# Mutational analysis of a minibinder designed against SecB

The target was the preprotein translocase subunit SecB from the Terrabacteria group.

Target sequence: MKFNIVAPGIELVGATIKNLTVKNDIVDIEKDAKRSFGLTINEPYFETDDNGIFSIMNIDFEIEVEQSEKHKFIMELSLEGAFLSEGSISEKKFKQLVAVNGAAAIIGIARGKIETLTANIFNNGKIVIPFVNVIDYYKSME

Starting 64-residue minibinder: MRLRLRISEDPDDSIEIEIEFDPDGDGRGPQIIRIEIDRKDPEFKEKLLSMMGSFLALLALFFA

Co-folded model of the target and the binder:
């Protein structure tokens, strides 16, 4: 089994942070802090040639934590994933796999990156985005 | 086009989930679906998973 296979017919060939901004006024995350998580999925780019189909998908993440007017954390992360078709998959099927399975893979990668980054930013606490259970459940059913 | 998901914690022990579809990607006239789920709701996990499933279905619908 290949580690880069997102689903039969699609391979993740790279994931790159394209932008990262952080403004932090929190030392320790309090249990009652108000948290907000957002993501924006932009329409994927596709390119087809004689050797297969290539795709680029960008997902922008926004994380906010508010403990008070003076103690806020704002993080923006743009993550770009690149995908290649495997085998003789149709363009329509490949686009479906990128839209759902590709997006799920990028979100899973972002979860790890956000957890690691925020664990190194705060003196105590970290942020784990809420998509984990849905993504893990989806991947376990493949 | 853009598909946006936001999950926000309310102080009143509830979760607000917002799904926004912006077909032109310019912020004008986006369609917004917004729900609020009480963490004490016995169907909390089922409702959360249902909303995440709807978001994935929209991904497949709009970007495939």
């Amino acid at each position: 089994m290949k580690f880069n296979i997102v689903a039969p017919g699609i391979e993740l060939v790279g994931a790159t942070i394209k932008n990262l901004t952080v403004k932090n006024d929190i030392v320790d995350i309090e249990k009652d802090a108000k948290r907000s998580f957002g993501l924006t999925i932009n329409e994927p780019y596709f390119e087809t040639d004689d050797n297969g189909i290539f795709s680029i998908m960008n997902i922008d993440f926004e994380i906010e934590v508010e403990q008070s007017e003076k103690h806020k954390f704002i993080m923006e992360l743009s993550l770009e994933g690149a995908f290649l078709s495997e085998g003789s998959i149709s363009e329509k099927k490949f686009k479906q796999l990128v839209a759902v399975n590709g997006a799920a893979a990028i979100i899973g990668i972002a979860r790890g990156k956000i957890e690691t980054l925020t664990a190194n930013i705060f003196n105590n606490g970290k942020i784990v985005i809420p998509f984990v259970n849905v993504i893990d459940y989806y991947k376990s059913m493949e | 086009m853009r598909l946006r998901l936001r999950i926000s914690e309310d102080p009143d022990d509830s979760i607000e989930i917002e799904i926004e579809f912006d077909p032109d990607g310019d912020g004008r006239g986006p369609q917004i679906i917004r729900i609020e789920i009480d963490r004490k709701d016995p169907e909390f996990k089922e409702k959360l998973l249902s909303m995440m499933g709807s978001f994935l279905a929209l991904l497949a619908l709009f970007f495939a």

All structures and all effects on binding described here were computed predictions, not measurements.

## 1. Variant R4S

In comparison to the parent, the binder carrying R4S showed a predicted gain in affinity. Residue 4, in the binder's first strand, gave up a salt bridge with target E62 and instead hydrogen-bonded to and packed against target T40. A short hydroxyl side chain may have suited the neighboring threonine better than a long, flexible arginine. This variant became the parent.

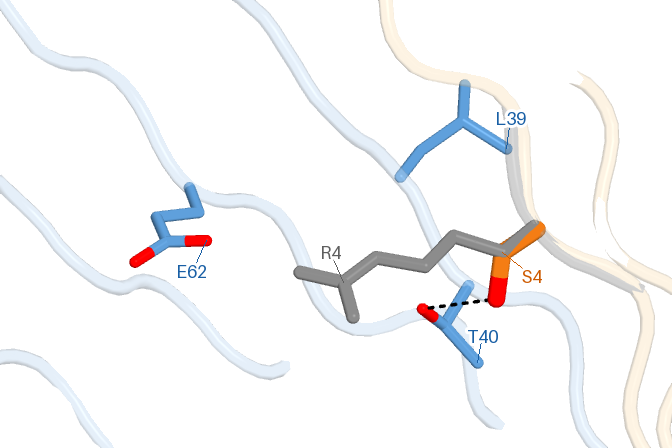
R4S beside target L39, T40 and E62, with the old side chain in gray, the new one in orange and target residues in blue. The close-ups each come from a single predicted structure, whose polar contacts are dashed; the text goes by what most predictions agree on, which may be fewer bonds.

## 2. Variant M1I/R2M/E9R/F55L

Introducing M1I, R2M, E9R and F55L led to much looser predicted binding, and the complex could no longer be modelled reliably. In the parent, M1 had hydrogen-bonded to target E43, R2 had contacted target T40 and N42, and E9 had lain against target K34 and R35. F55, in the binder's helix, had packed on target L39, I41 and F131. Placing arginine beside basic residues or shrinking the phenylalanine could each have been costly, but the effects could not be separated. The parent was retained.

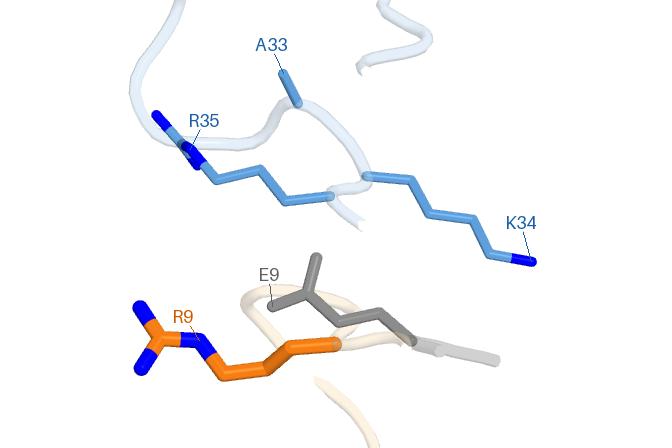
E9R near target A33, K34 and R35.

## 3. Variant I7M

I7M was annotated as strongly affinity-reducing in the prediction, with no dependable placement of the binder on the target. I7 had paired its backbone with target F37, near target P130 and F131. Methionine can make the same backbone bonds, so the loss presumably arose from the side chain: β-branched isoleucine favors a strand conformation and may also have fitted this hydrophobic site better. The mutation was discarded.

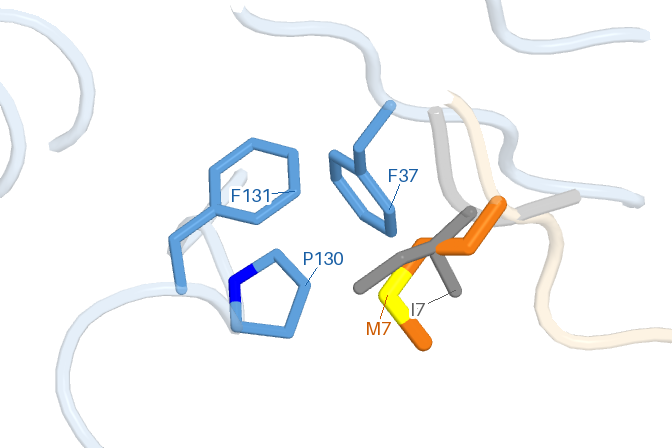
I7M near target F37, P130 and F131.

## 4. Variant R2S

Following R2S, predicted binding was essentially unaltered. R2, in the first strand, had packed on target T40 and hydrogen-bonded to target N42, whereas serine only grazed this region. A hydrogen bond from the backbone of binder M1 to target E43 was also lost. These polar contacts apparently contributed little, and the parent was kept.

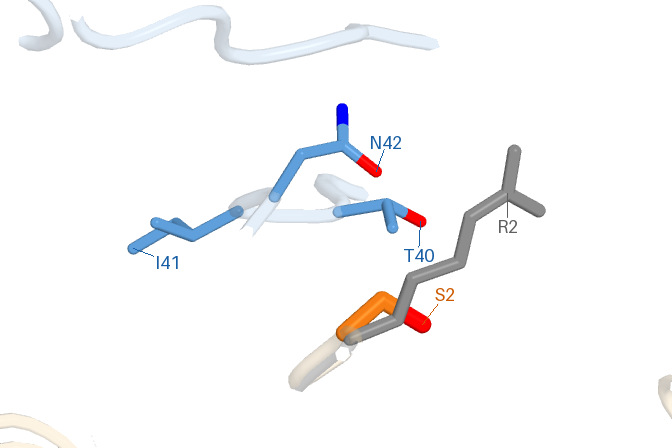
R2S beside target T40, I41 and N42.

## 5. Variant F62L

F62L on the binder raised predicted binding relative to the parent. Neither side chain at this position, near the end of the helix, contacted the target consistently. Elsewhere, binder M52 lost its packing on target F131, and binder F63 its packing on target N42. The contacts did not explain the gain, although leucine may have let the helix settle more favorably. F62L was carried forward.

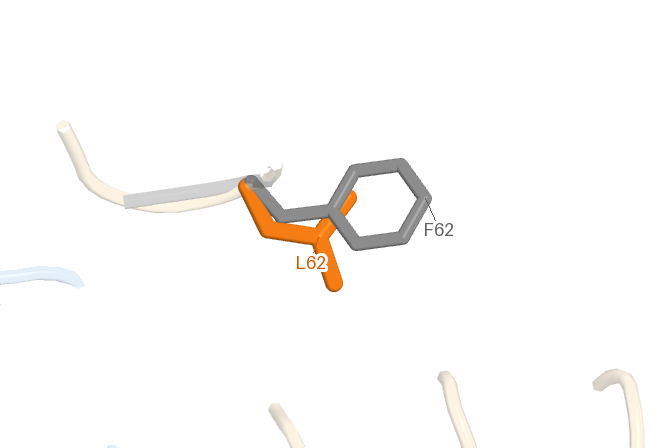
F62L, with no target residue close enough to be drawn.

## 6. Variant E9M

Compared with the parent, the binder carrying E9M showed no appreciable change in predicted affinity. Methionine preserved the backbone pairing with target R35 but exchanged the glutamate's other contacts with that residue for packing on target F37 and P130. The new hydrophobic contacts may simply have offset those lost, and the acidic side chain appeared dispensable. E9 was retained.

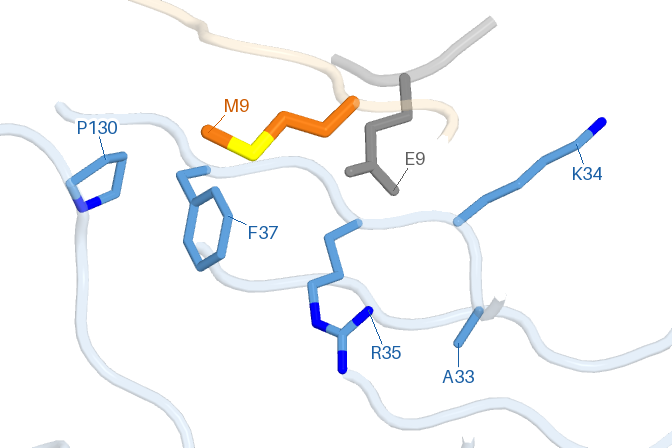
E9M among target K34, R35, F37 and P130.

## 7. Variant F63Q

When F63Q was introduced, predicted binding held steady. F63, at the end of the helix, had packed on target I41, E43 and P44; glutamine lay instead against K95, Q96 and A99 of a target helix. Binder L62 now reached target I41 and binder L59 reached target V100 and A103, while binder F55 lost contact with target I41. Packing thus seemed to be redistributed without net benefit, and the parent stood.

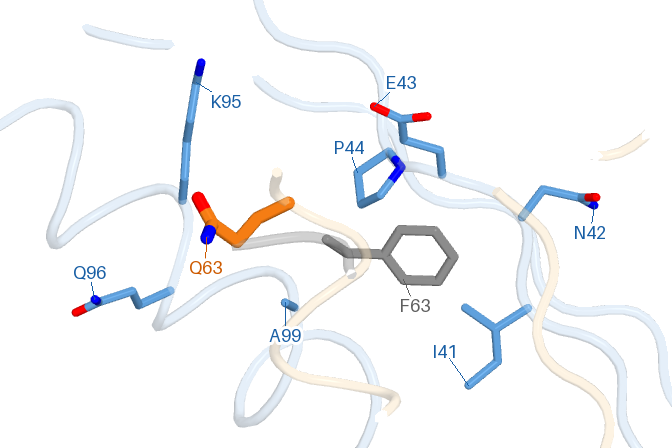
F63Q with target I41, E43, P44, K95, Q96 and A99.

## 8. Variant M1K/F63V

The pair M1K and F63V was annotated as affinity-enhancing in the prediction. K1 reproduced the hydrogen bonds and packing of M1 with target E43, adding a positive charge near this acidic residue without forming a salt bridge. V63 packed on target P44, F46, K95 and A99, while binder L62 took up the contact with target I41. Binder L48 and L49 also reached target V134 and M141, respectively, although some packing elsewhere was lost.

A compact hydrophobic residue may have fitted the site around target F46 better than phenylalanine or glutamine, but neither mutation was tested alone. Both entered the parent.

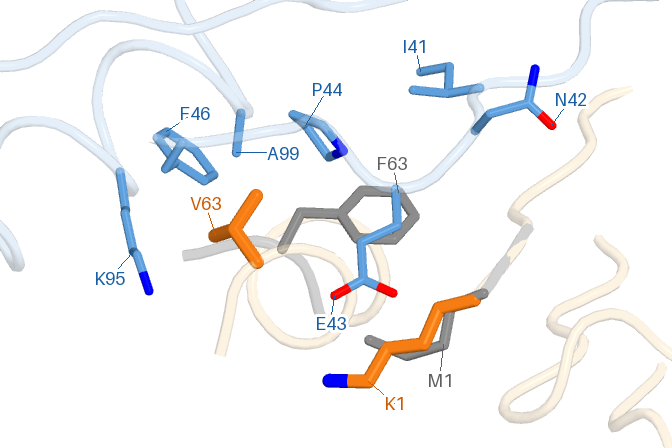
F63V and M1K with target I41, E43, P44, F46, K95 and A99.

## 9. Variant F21Y/D22Q/D24E/A60L

Following F21Y, D22Q, D24E and A60L, predicted binding was enhanced. Positions 21 and 22, in the second strand, and 24, in a loop, made no persistent target contact before or after. In the helix, L60 packed on target Q96 and V100, which alanine had not engaged. Binder L59 gained contact with target I41, and binder L48 lost contact with target V134.

The larger hydrophobic side chain at position 60 offered the most direct explanation, although the other mutations could have acted through the binder's fold. All four were carried forward.

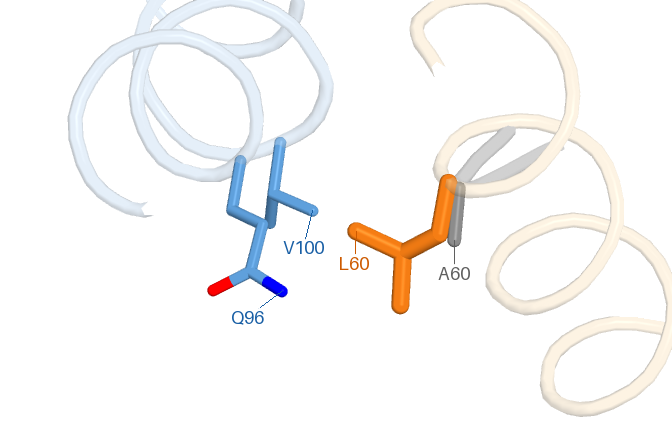
A60L beside target Q96 and V100.

## 10. Variant L49A

L49A on the binder left predicted binding level with the parent. L49, early in the helix, had packed on target Y137 and Y138; alanine lost this packing but formed a hydrogen bond through its backbone to target Y137. Binder S8 also lost its hydrogen bond to target S36. Leucine's contact with the tyrosines appeared nonessential, but the mutation offered no advantage and was not kept.

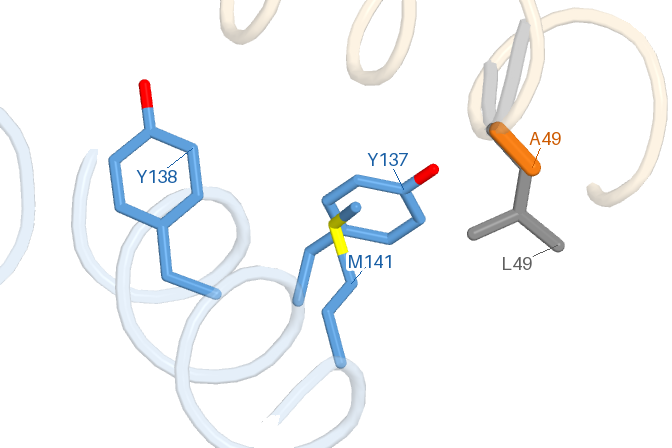
L49A near target Y137, Y138 and M141.

## 11. Variant S8E/L49A

Relative to the parent, the binder carrying S8E and L49A showed little change in predicted affinity. In the first strand, E8 packed against target S36 in place of the serine's hydrogen bond. A49 this time made no stable target contact, suggesting that its backbone bond in variant 10 had not been needed to compensate for the missing leucine. Both positions appeared tolerant, and the parent was unchanged.

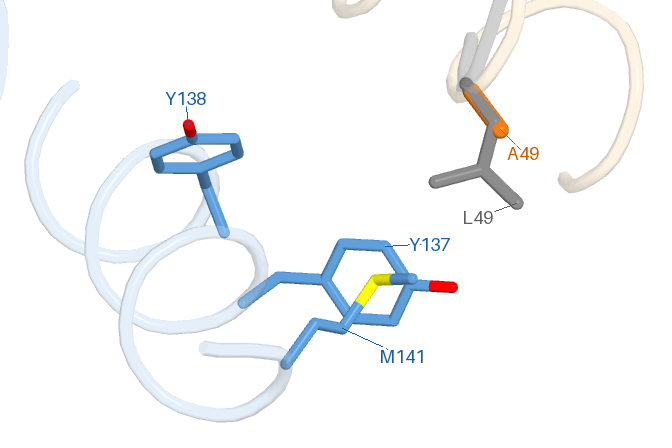
L49A, as modelled in the double mutant, near target Y137, Y138 and M141.

## 12. Variant K1R/K45E/G53R/L58F

Introducing K1R, K45E, G53R and L58F left predicted binding about the same. R1 added a salt bridge with target E43. In the helix, R53 hydrogen-bonded to target Y137, whereas glycine had only brushed target Y138. E45 lost the lysine's marginal contact with target Y137, and position 58 made no regular contact with either side chain.

The new polar bonds may have gained little because such groups are already well satisfied by water, or they may have been offset by binder L49 losing its packing on target Y138. None of the mutations was adopted.

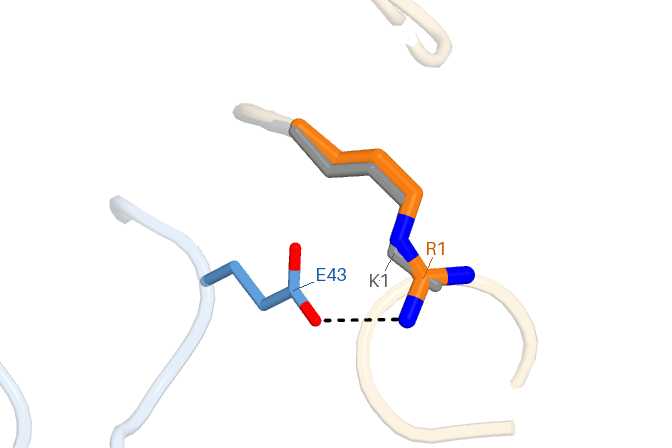
K1R beside target E43.

## 13. Variant S50Y

S50Y was annotated as affinity-neutral in the prediction. Neither serine nor tyrosine at this helix position engaged the target, so the added ring presumably had no surface there to bury. The parent was retained.

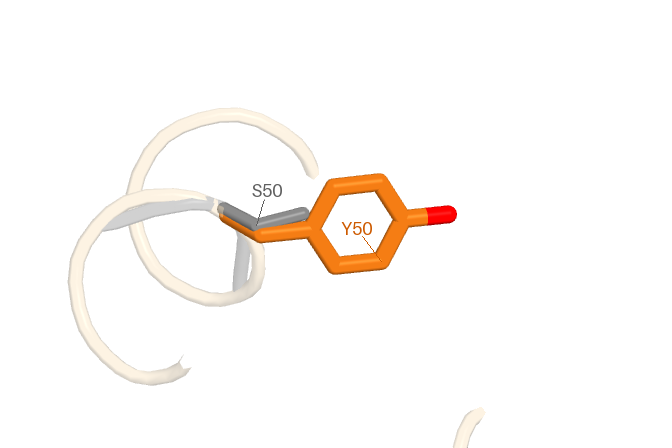
S50Y, with no target residue within drawing range.

## 14. Variant L48Y

Following L48Y, predicted binding was largely unaltered. L48, in the helix, had scarcely reached target V134, and tyrosine made a similarly faint contact with target P130. Binder F55 regained packing on target L39, while binder E24 approached the like-charged target E43. Position 48 seemed too peripheral for a larger side chain to help, and the mutation was set aside.

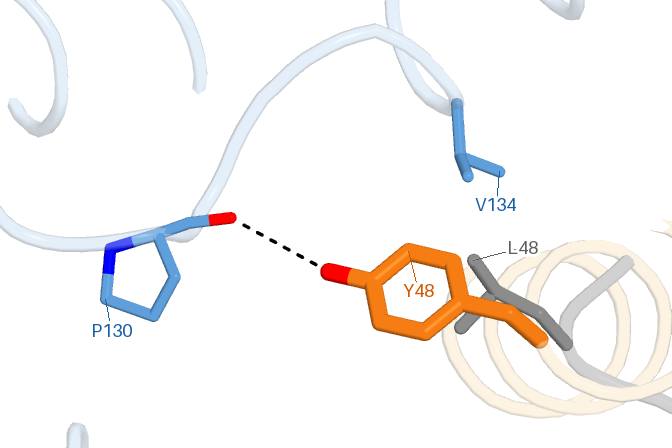
L48Y near target P130 and V134.

## 15. Variant P11A/L49I/L60I/L62F

P11A, L49I, L60I and L62F on the binder lowered predicted binding relative to the parent. Loop residue P11 had packed on target D32 and K34, but alanine kept only a slight contact with the latter. I49 remained on target Y137 and Y138. I60 kept target V100 but lost target Q96, and binder L56 lost its contact with target V100. F62 packed on target I41, N42 and E43, no longer reaching target P44.

The result agreed with the preference for leucine at position 62 in variant 5. However, the loss of proline or the addition of β-branched residues, which suit helices less well, could also have contributed. The variant was rejected.

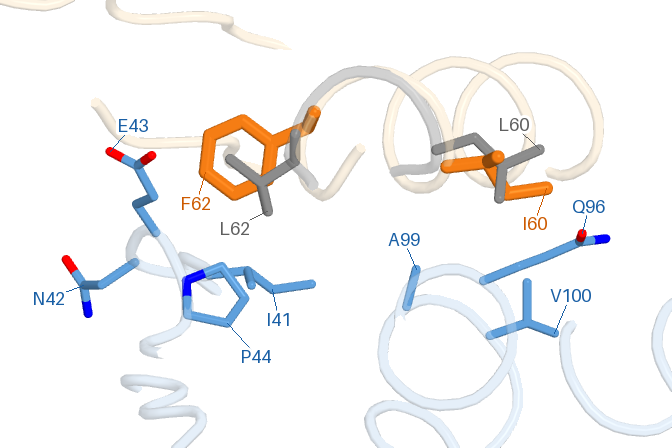
L62F and L60I with target I41, N42, E43, P44, Q96 and V100.

## 16. Variant E20F/P30R

In comparison to the parent, the binder carrying E20F and P30R showed a predicted loss of affinity. Neither position, in the second strand and a loop respectively, held a target contact before or after, and binder R2 even gained a hydrogen bond to target N42. The contacts did not account for the loss, which may have reflected an effect on the binder's own fold. The parent was kept.

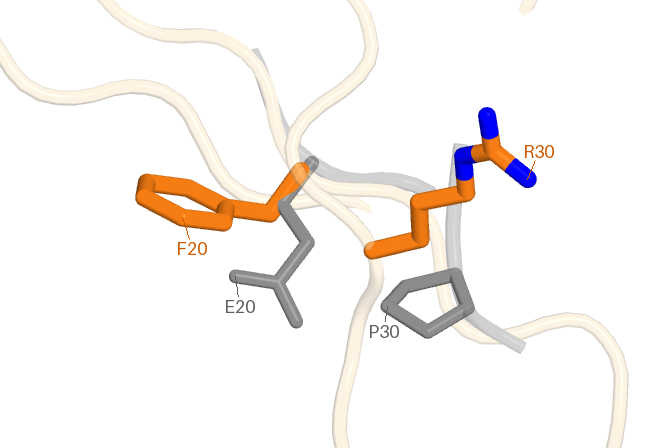
E20F and P30R, with no target residue near enough to be shown.

## 17. Variant L3Q/L62R

Introducing L3Q and L62R loosened predicted binding. Q3 preserved the first strand's backbone pairing with target I41. R62 formed a salt bridge with target E43 but gave up the leucine's packing on target I41, E43 and P44. Binder L5 also lost its packing on target L39, although binder R2 gained a salt bridge with target D60. The new charge pairs apparently did not compensate for replacing hydrophobic residues, though the cost could not be assigned to either mutation. Neither was kept.

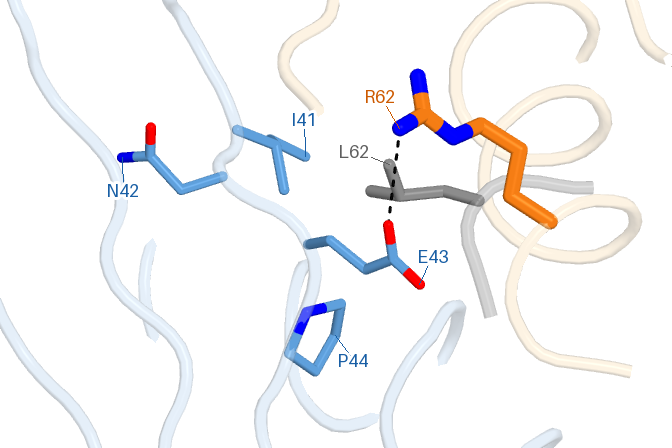
L62R with target I41, N42, E43 and P44.

## Final design and target preferences

The best design was variant 9, which carried M1K, R4S, F21Y, D22Q, D24E, A60L, F62L and F63V. Its interface was modelled with confidence, and it was predicted to bind far better than the starting design.

Final sequence: KRLSLRISEDPDDSIEIEIEYQPEGDGRGPQIIRIEIDRKDPEFKEKLLSMMGSFLALLLLLVA

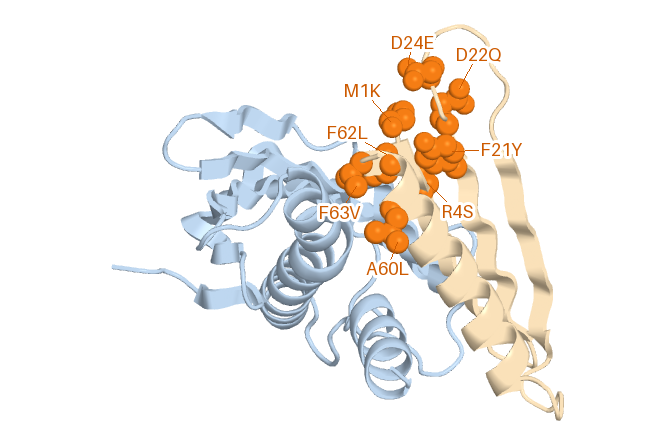
The final complex, with the target in pale blue, the binder in pale orange and side chains that differ from the start as orange spheres.

The predictions favored a binder strand paired with the edge of the target's sheet, with the backbones of binder residues 1, 3, 5, 7 and 9 bonding to target E43, I41, L39, F37 and R35, respectively. Along this strand, hydrophobic L5 and I7 covered target L39, P130 and F131, and position 7 strongly preferred isoleucine to methionine. On the opposite face, a small hydroxyl side chain at position 4 suited target T40, while R6 paired with target E62. Positions 2, 8 and 9 tolerated the changes tried, apart from those in the unresolved variant 2.

In the helix, the predictions favored aliphatic side chains: L60 against target Q96 and V100, L62 against target I41 and P44, and V63 among target P44, F46, K95 and A99. Only L62 was supported by a single mutation. M52, L56 and L59 extended this surface but were never varied, whereas positions 48 to 50 were permissive.

Added salt bridges to target E43 and aromatic rings at the periphery brought no predicted benefit in the variants that contained them. The predictions argued against methionine at position 7 and phenylalanine at position 62. Less directly, they cautioned against trading the leucines at positions 3 and 62 for polar residues, and against assuming that residues outside the interface, such as E20 and P30, can be changed freely.